Student: The target is a bacterial monooxygenase.

Its sequence is: MSKQILQVNFKMKITGAQYKQTYEPVAGVLAAVPGLVWKVWIVNDQEHEAGGIYLFDSEASMKAFMGGEIVASVMANSDLSDFSVKTFGIIEDLSAVTRGPVKSALNIAV

The starting minibinder is: SNSDEEEERRDRLRILRNQLNDALAMRAEVRRELRAARAEGGEEMAYVIRLLAVIARALTGLIRALRREIRRLEAQ

In silico complex, binder last:
């Protein structure tokens, strides 16, 4: 069980509020994506940047999401540009010390 | 032991049924939003319409998978 962090950033020519409005319907679907433990939606209106930090329970579930239609749709939005997509393993011992929510038992609710 | 296994199966079914109900409700809302976007029309709505269609398709796949798993557990 090799947990993965997916880090996505991009520039946007719309406001954070407009970005949120466009993608609000996606949030419910993401809550049901297989293997997605959580996502933090991030925004910096001053820099015209947005993105997400995702925790996946496995490399396989992360890759399935990355190759899916939702990601393809986001990348096809002409209002968004300069995508930065990075993947990371987790230093679990250190994350536990600082209470990082990276353990499946802590992050999986019934 | 059989009692523990049956309790685990019932708990799993409860979770799956709740997830199915949630997915159905989400798809209904997305379909309503899709109809509204189509009625508004215009070039600005073209991307939103395509995005909502992708979301509805994803939810349909999820609903299908949940129903399959529920049927599998009910047959045990």
């Amino acid at each position: 069980m090799s947990k993965q962090i997916l880090q996505v950033n991009f520039k946007m020519k719309i406001t954070g509020a407009q970005y949120k409005q466009t993608y609000e319907p996606v949030a419910g679907v993401l809550a049901a994506v297989p293997g997605l433990v959580w996502k933090v939606w991030i925004v910096n209106d001053q820099e015209h940047e947005a993105g997400g930090i995702y925790l996946f329970d496995s490399e396989a579930s992360m890759k399935a999401f990355m190759g899916g239609e939702i990601v393809a749709s986001v990348m096809a939005n002409s209002d968004l540009s300069d995508f930065s997509v990075k993947t990371f393993g987790i230093i679990e011992d250190l994350s536990a010390v600082t209470r990082g929510p990276v353990k499946s038992a802590l992050n999986i609710a019934v | 032991s059989n009692s523990d296994e049956e309790e685990e199966r019932r708990d799993r079914l409860r979770i799956l049924r709740n997830q199915l109900n949630d997915a159905l409700a989400m798809r209904a809302e997305v379909r309503r939003e899709l109809r509204a976007a189509r009625a508004e029309g215009g070039e600005e709505m073209a991307y939103v319409i395509r995005l909502l269609a992708v979301i509805a398709r994803a939810l349909t796949g999820l609903i299908r998978a949940l129903r399959r798993e529920i049927r599998r557990l009910e047959a045990q």

None of these binders has been made or assayed, so all structures and binding effects are predictions.

What does R57N do to the binder?

Tutor: Predicted binding is weaker. Arg57, on the binder's second helix, forms a salt bridge with target Glu69. Asparagine is shorter and neutral, so it probably cannot replace that pairing, and the design has no reliable bound position.

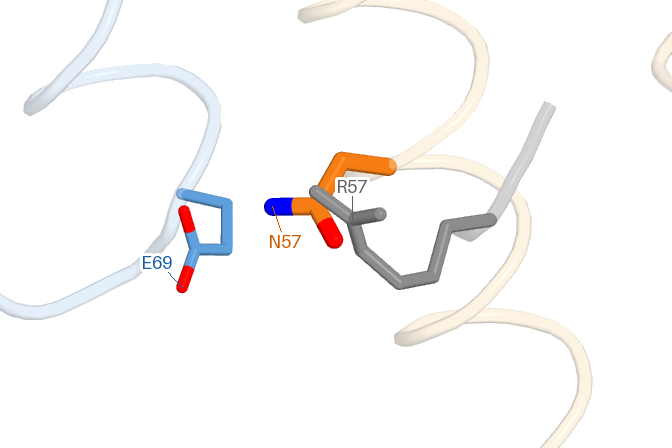
R57N beside target Glu69, with the old side chain gray, the new one orange and the target blue. Each close-up shows one of several predicted models, with close polar atoms joined by dashes; the text follows the consensus of the predictions, so the two can differ.

Student: What about L62R on the same helix?

Tutor: Predicted affinity falls. Leu62 rests against target Ala32, and with arginine the binder's placement becomes uncertain. Losing a nonpolar contact may be the cost in this setting.

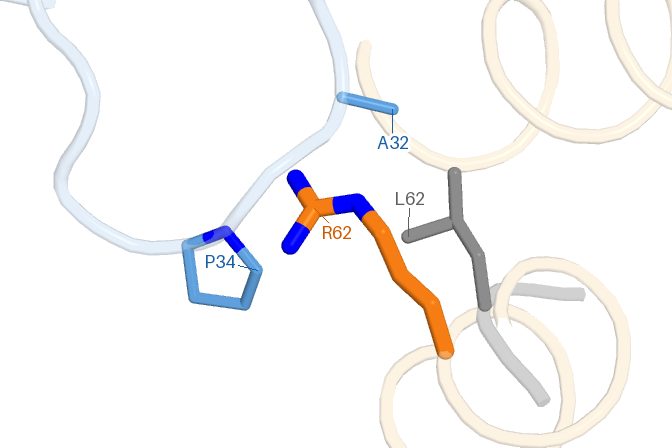
L62R with target Ala32 and Pro34.

Student: And A58F?

Tutor: Predicted binding is far stronger, making this the incumbent, the design to beat and build on. Ala58 only grazes target Val29, whereas phenylalanine reaches Val29, Val33 and Ile70, apparently filling a hydrophobic patch. Binder Met26, Tyr47 and Leu51 also gain contacts with target Val29, Thr22 and Val26, respectively, while binder Leu62 loses its packing against target Ala32.

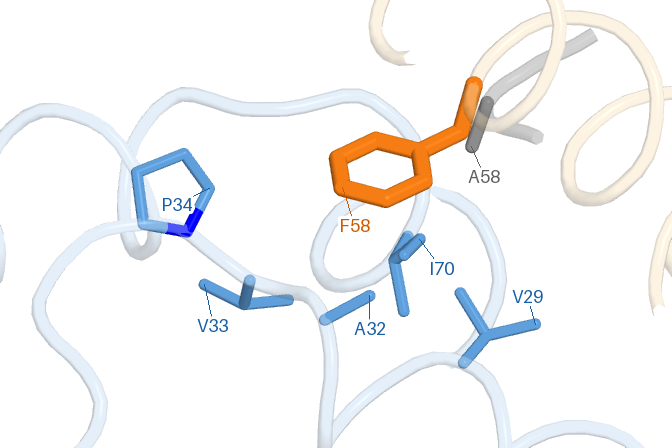
A58F among target Val29, Ala32, Val33, Pro34 and Ile70.

Student: How does V54R compare with that incumbent?

Tutor: It is predicted to be very harmful. Val54, a helical turn from binder Phe58, sits against target Glu69 and Ile70. Arginine might seem a partner for the glutamate, but no dependable binding arrangement emerges. It may be too long for the space.

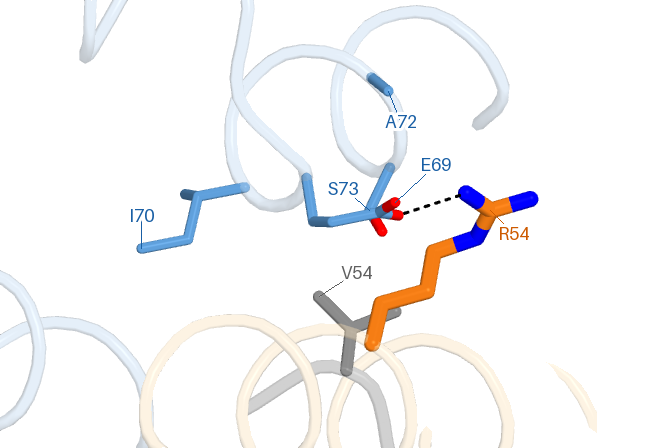
V54R near target Glu69, Ile70, Ala72 and Ser73.

Student: What happens with L52S?

Tutor: The predicted effect is negative. Leu52, also on the second helix, lies against target Pro25, while serine keeps no stable contact. A small polar group probably cannot cover the proline ring as leucine does.

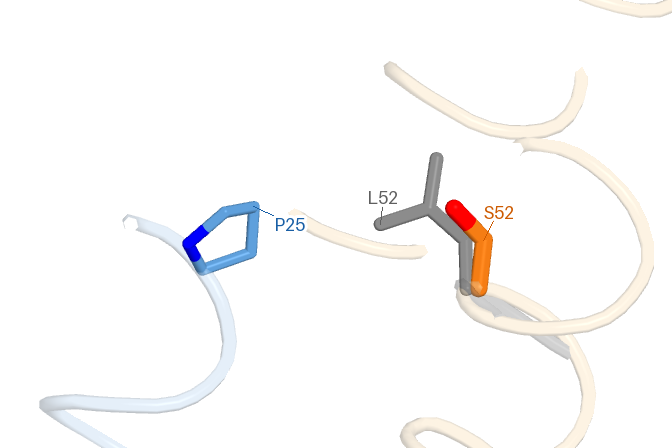
L52S beside target Pro25.

Student: How does Y47L fare?

Tutor: Predicted affinity falls sharply. Tyr47, early in the second helix, touches target Thr22, Tyr23, Ser73 and Asn77, and hydrogen bonds to Tyr23 and the backbone of Ser73. Leucine has neither ring nor hydroxyl, which may explain why this design cannot be placed reliably.

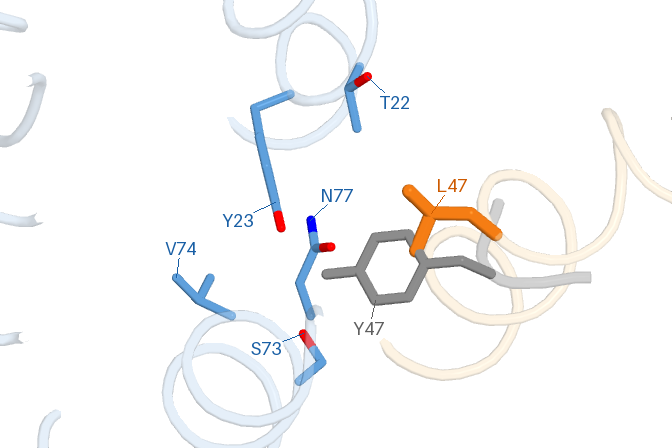
Y47L among target Thr22, Tyr23, Ser73, Val74 and Asn77.

Student: What does F58S do?

Tutor: Predicted binding is much weaker. The ring lying against target Val29, Val33 and Ile70 is gone, and the complex becomes uncertain. Serine is presumably too small and polar for that greasy patch.

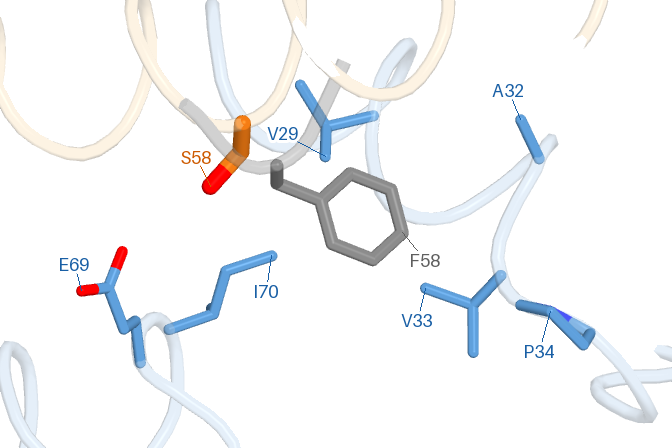
F58S with target Val29, Ala32, Val33, Pro34, Glu69 and Ile70.

Student: And V54H?

Tutor: The predicted effect is strongly negative. Valine's fit against target Glu69 and Ile70 gives way to an unresolved interface. Histidine's wider, more polar ring may not suit a close-packed spot.

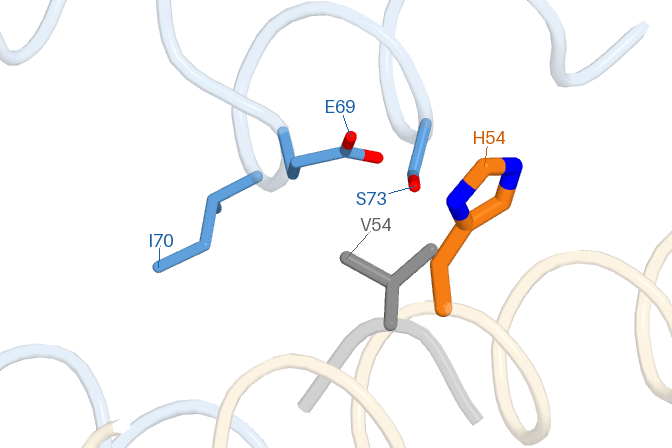
V54H near target Glu69, Ile70 and Ser73.

Student: What comes of Y47F?

Tutor: It is predicted to be very harmful. Phenylalanine still touches target Thr22, Tyr23 and Asn77, and binder Leu62 regains target Ala32, but both hydrogen bonds and the packing against target Ser73 disappear. Since only the hydroxyl is removed, those bonds appear to matter greatly.

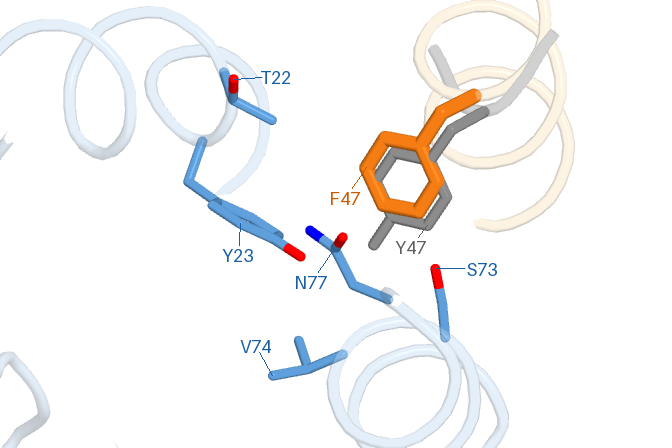
Y47F among target Thr22, Tyr23, Ser73, Val74 and Asn77.

Student: What about Y47W together with V54A?

Tutor: Predicted affinity falls steeply, and no trustworthy complex forms. Tryptophan cannot reproduce tyrosine's hydroxyl near target Tyr23 and Ser73, and alanine offers less surface to target Glu69 and Ile70. Either substitution, or both, could be responsible.

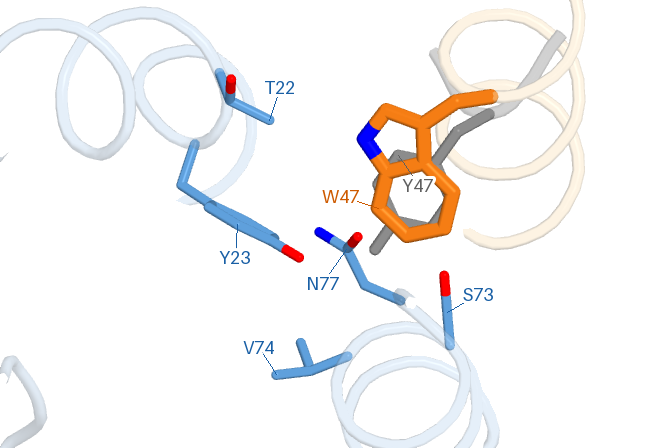
Y47W with target Thr22, Tyr23, Ser73, Val74 and Asn77.

Student: And I55G together with L62R?

Tutor: Predicted affinity rises, and this design becomes the incumbent. Ile55 contacts target Pro25, Val26 and Val29, while glycine merely brushes Val29. Where Leu62 hardly reaches target Ala32, arginine hydrogen bonds to the backbones of Ala32 and Ile108 and rests on Pro34. Binder Gln19 also gains hydrogen bonds to the backbones of target Leu106 and Ile108, and touches Asn107.

L62R alone is predicted to be harmful in the starting design, so context seems to matter. Phe58 or Gly55 may let the arginine settle differently, but neither new substitution can take the credit alone.

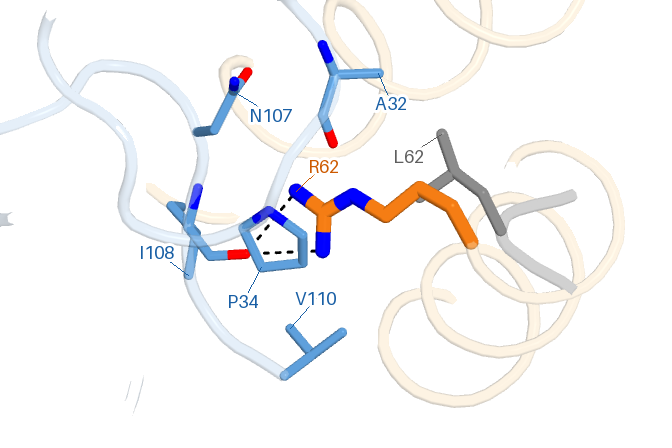
L62R with target Ala32, Pro34, Asn107, Ile108 and Val110.

Student: How does V54W do in this incumbent?

Tutor: Predicted binding is far weaker. Valine still nestles against target Glu69 and Ile70, whereas the tryptophan design finds no clear placement. As with arginine and histidine, crowding is a plausible cause.

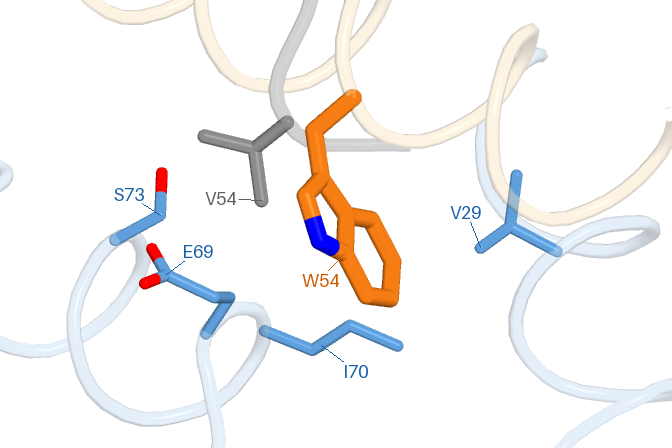
V54W near target Val29, Glu69, Ile70 and Ser73.

Student: What about Q19F, on the binder's first helix?

Tutor: The predicted effect is large and negative. Gln19 hydrogen bonds to the target backbone at Leu106 and Ile108 and lies against Asn107. A phenyl ring cannot make such bonds, which may be why the bound arrangement becomes doubtful.

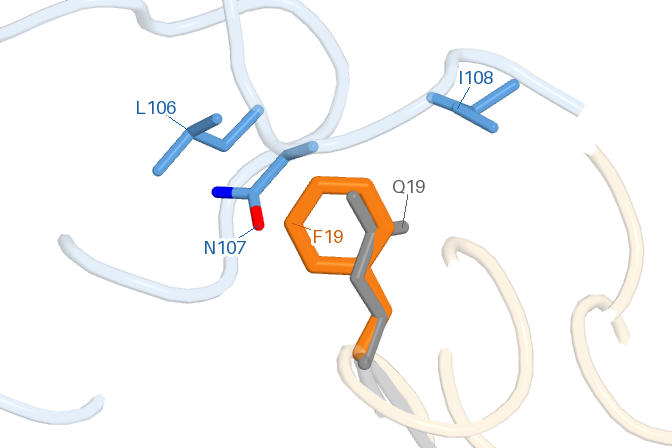
Q19F laid onto the earlier design's pose, with target Leu106, Asn107 and Ile108.

Student: And Q19I with L59V?

Tutor: The pair is predicted to be very harmful, leaving the interface undefined. Isoleucine lacks glutamine's amide for bonding to target Leu106 and Ile108, while valine has less reach than Leu59, which meets target Val29 from the second helix. Their effects cannot be separated.

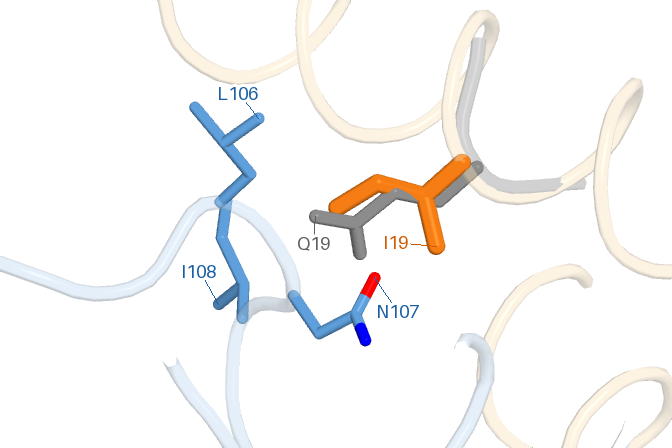
Q19I laid onto the earlier design's pose, beside target Leu106, Asn107 and Ile108.

Student: What does M26A do?

Tutor: It is predicted to be helpful, and it joins the incumbent. On the first helix, methionine and alanine both sit against target Gly28, and binder Tyr47 loses its contact with target Thr22. A smaller side chain may fit more easily, but the contacts do not explain the gain.

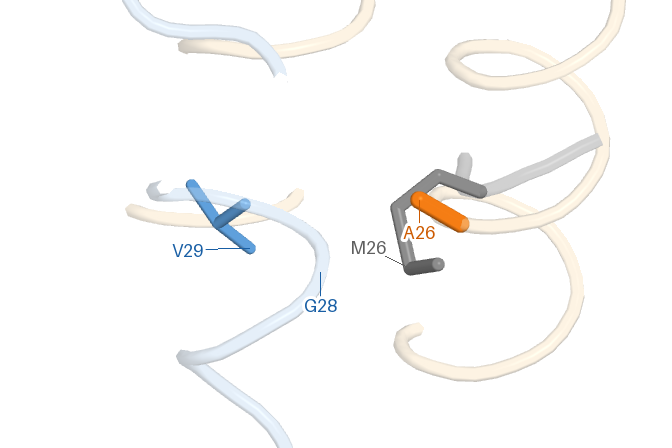
M26A beside target Gly28 and Val29.

Student: How about F58P?

Tutor: Predicted affinity falls a long way, with no convincing complex. Proline removes the ring that covers target Val29, Val33 and Ile70. Lacking a backbone amide hydrogen, it may also distort the binder's second helix.

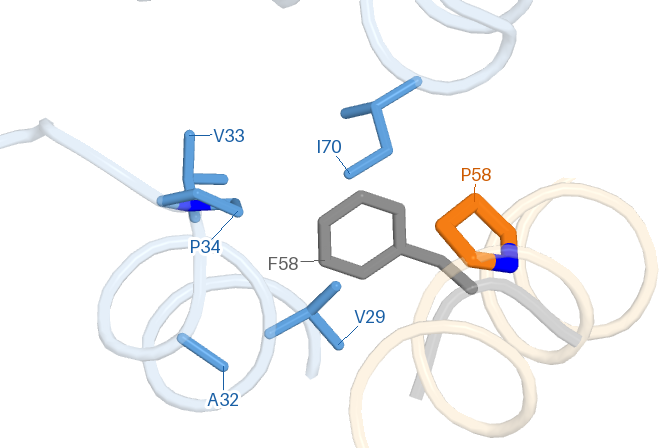
F58P laid onto the earlier design's pose, with target Val29, Ala32, Val33, Pro34 and Ile70.

Student: What follows from D11V?

Tutor: It is predicted to be harmless, with about the same binding, so the incumbent stays. Neither aspartate nor valine at this first-helix position makes lasting contact with the target.

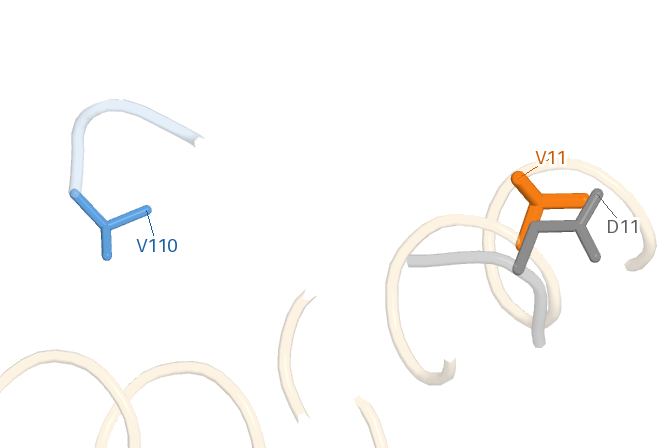
D11V with target Val110.

Student: And E8D with L59S?

Tutor: Predicted binding is much weaker, and the binder's position is unsettled. Glu8, on the first helix, has no consistent target contact, while Leu59 leans on target Val29. Losing that hydrophobic contact is the likelier cause, though neither substitution is seen alone.

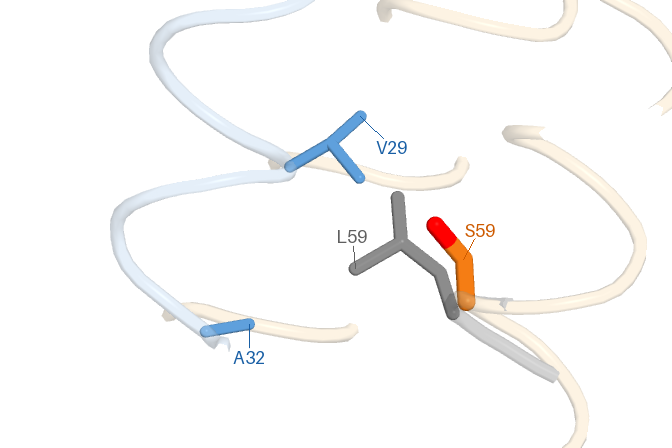
L59S laid onto the earlier design's pose, near target Val29 and Ala32.

Student: Which design is best overall?

Tutor: The one carrying M26A, I55G, A58F and L62R, whose predicted binding is far stronger than the start's, with a confidently modelled interface.

Its sequence is: SNSDEEEERRDRLRILRNQLNDALAARAEVRRELRAARAEGGEEMAYVIRLLAVGARFLTGRIRALRREIRRLEAQ

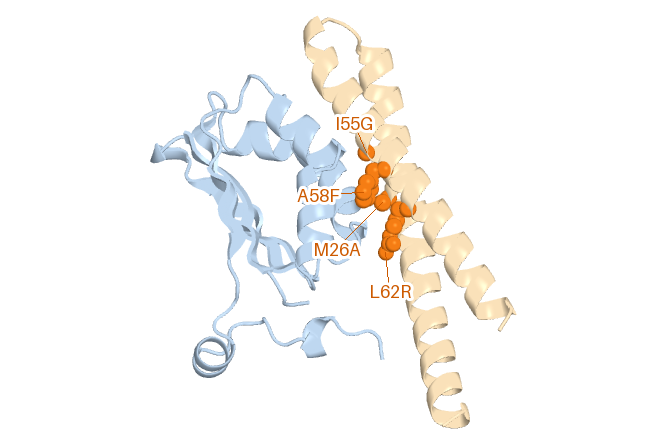
The final complex, with the target pale blue, the binder pale orange and side chains that differ from the start as orange spheres.

Student: What does this target want from a binder?

Tutor: The predictions favor a second helix with a hydrophobic middle and specific polar contacts around it. Binder Phe58 supplies a large ring for target Val29, Val33 and Ile70, and compact Val54 fits against target Glu69 and Ile70. Binder Leu51, Leu52 and Leu59 cover target Tyr23, Pro25, Val26 and Val29.

Among the binder's polar groups, they favor Tyr47 with its hydroxyl, Arg57 opposite target Glu69 and, in the company of Phe58 and Gly55, Arg62 bonding to the backbone of target Ala32. On the first helix they prefer small Ala26 facing target Gly28. They also favor keeping binder Gln19, although its bonds are not among the final design's steady contacts.

They argue against bulk at binder position 54, replacing Tyr47 even with phenylalanine, serine or proline at 58, and shortening the side chains that cover target Pro25 or pair with Glu69.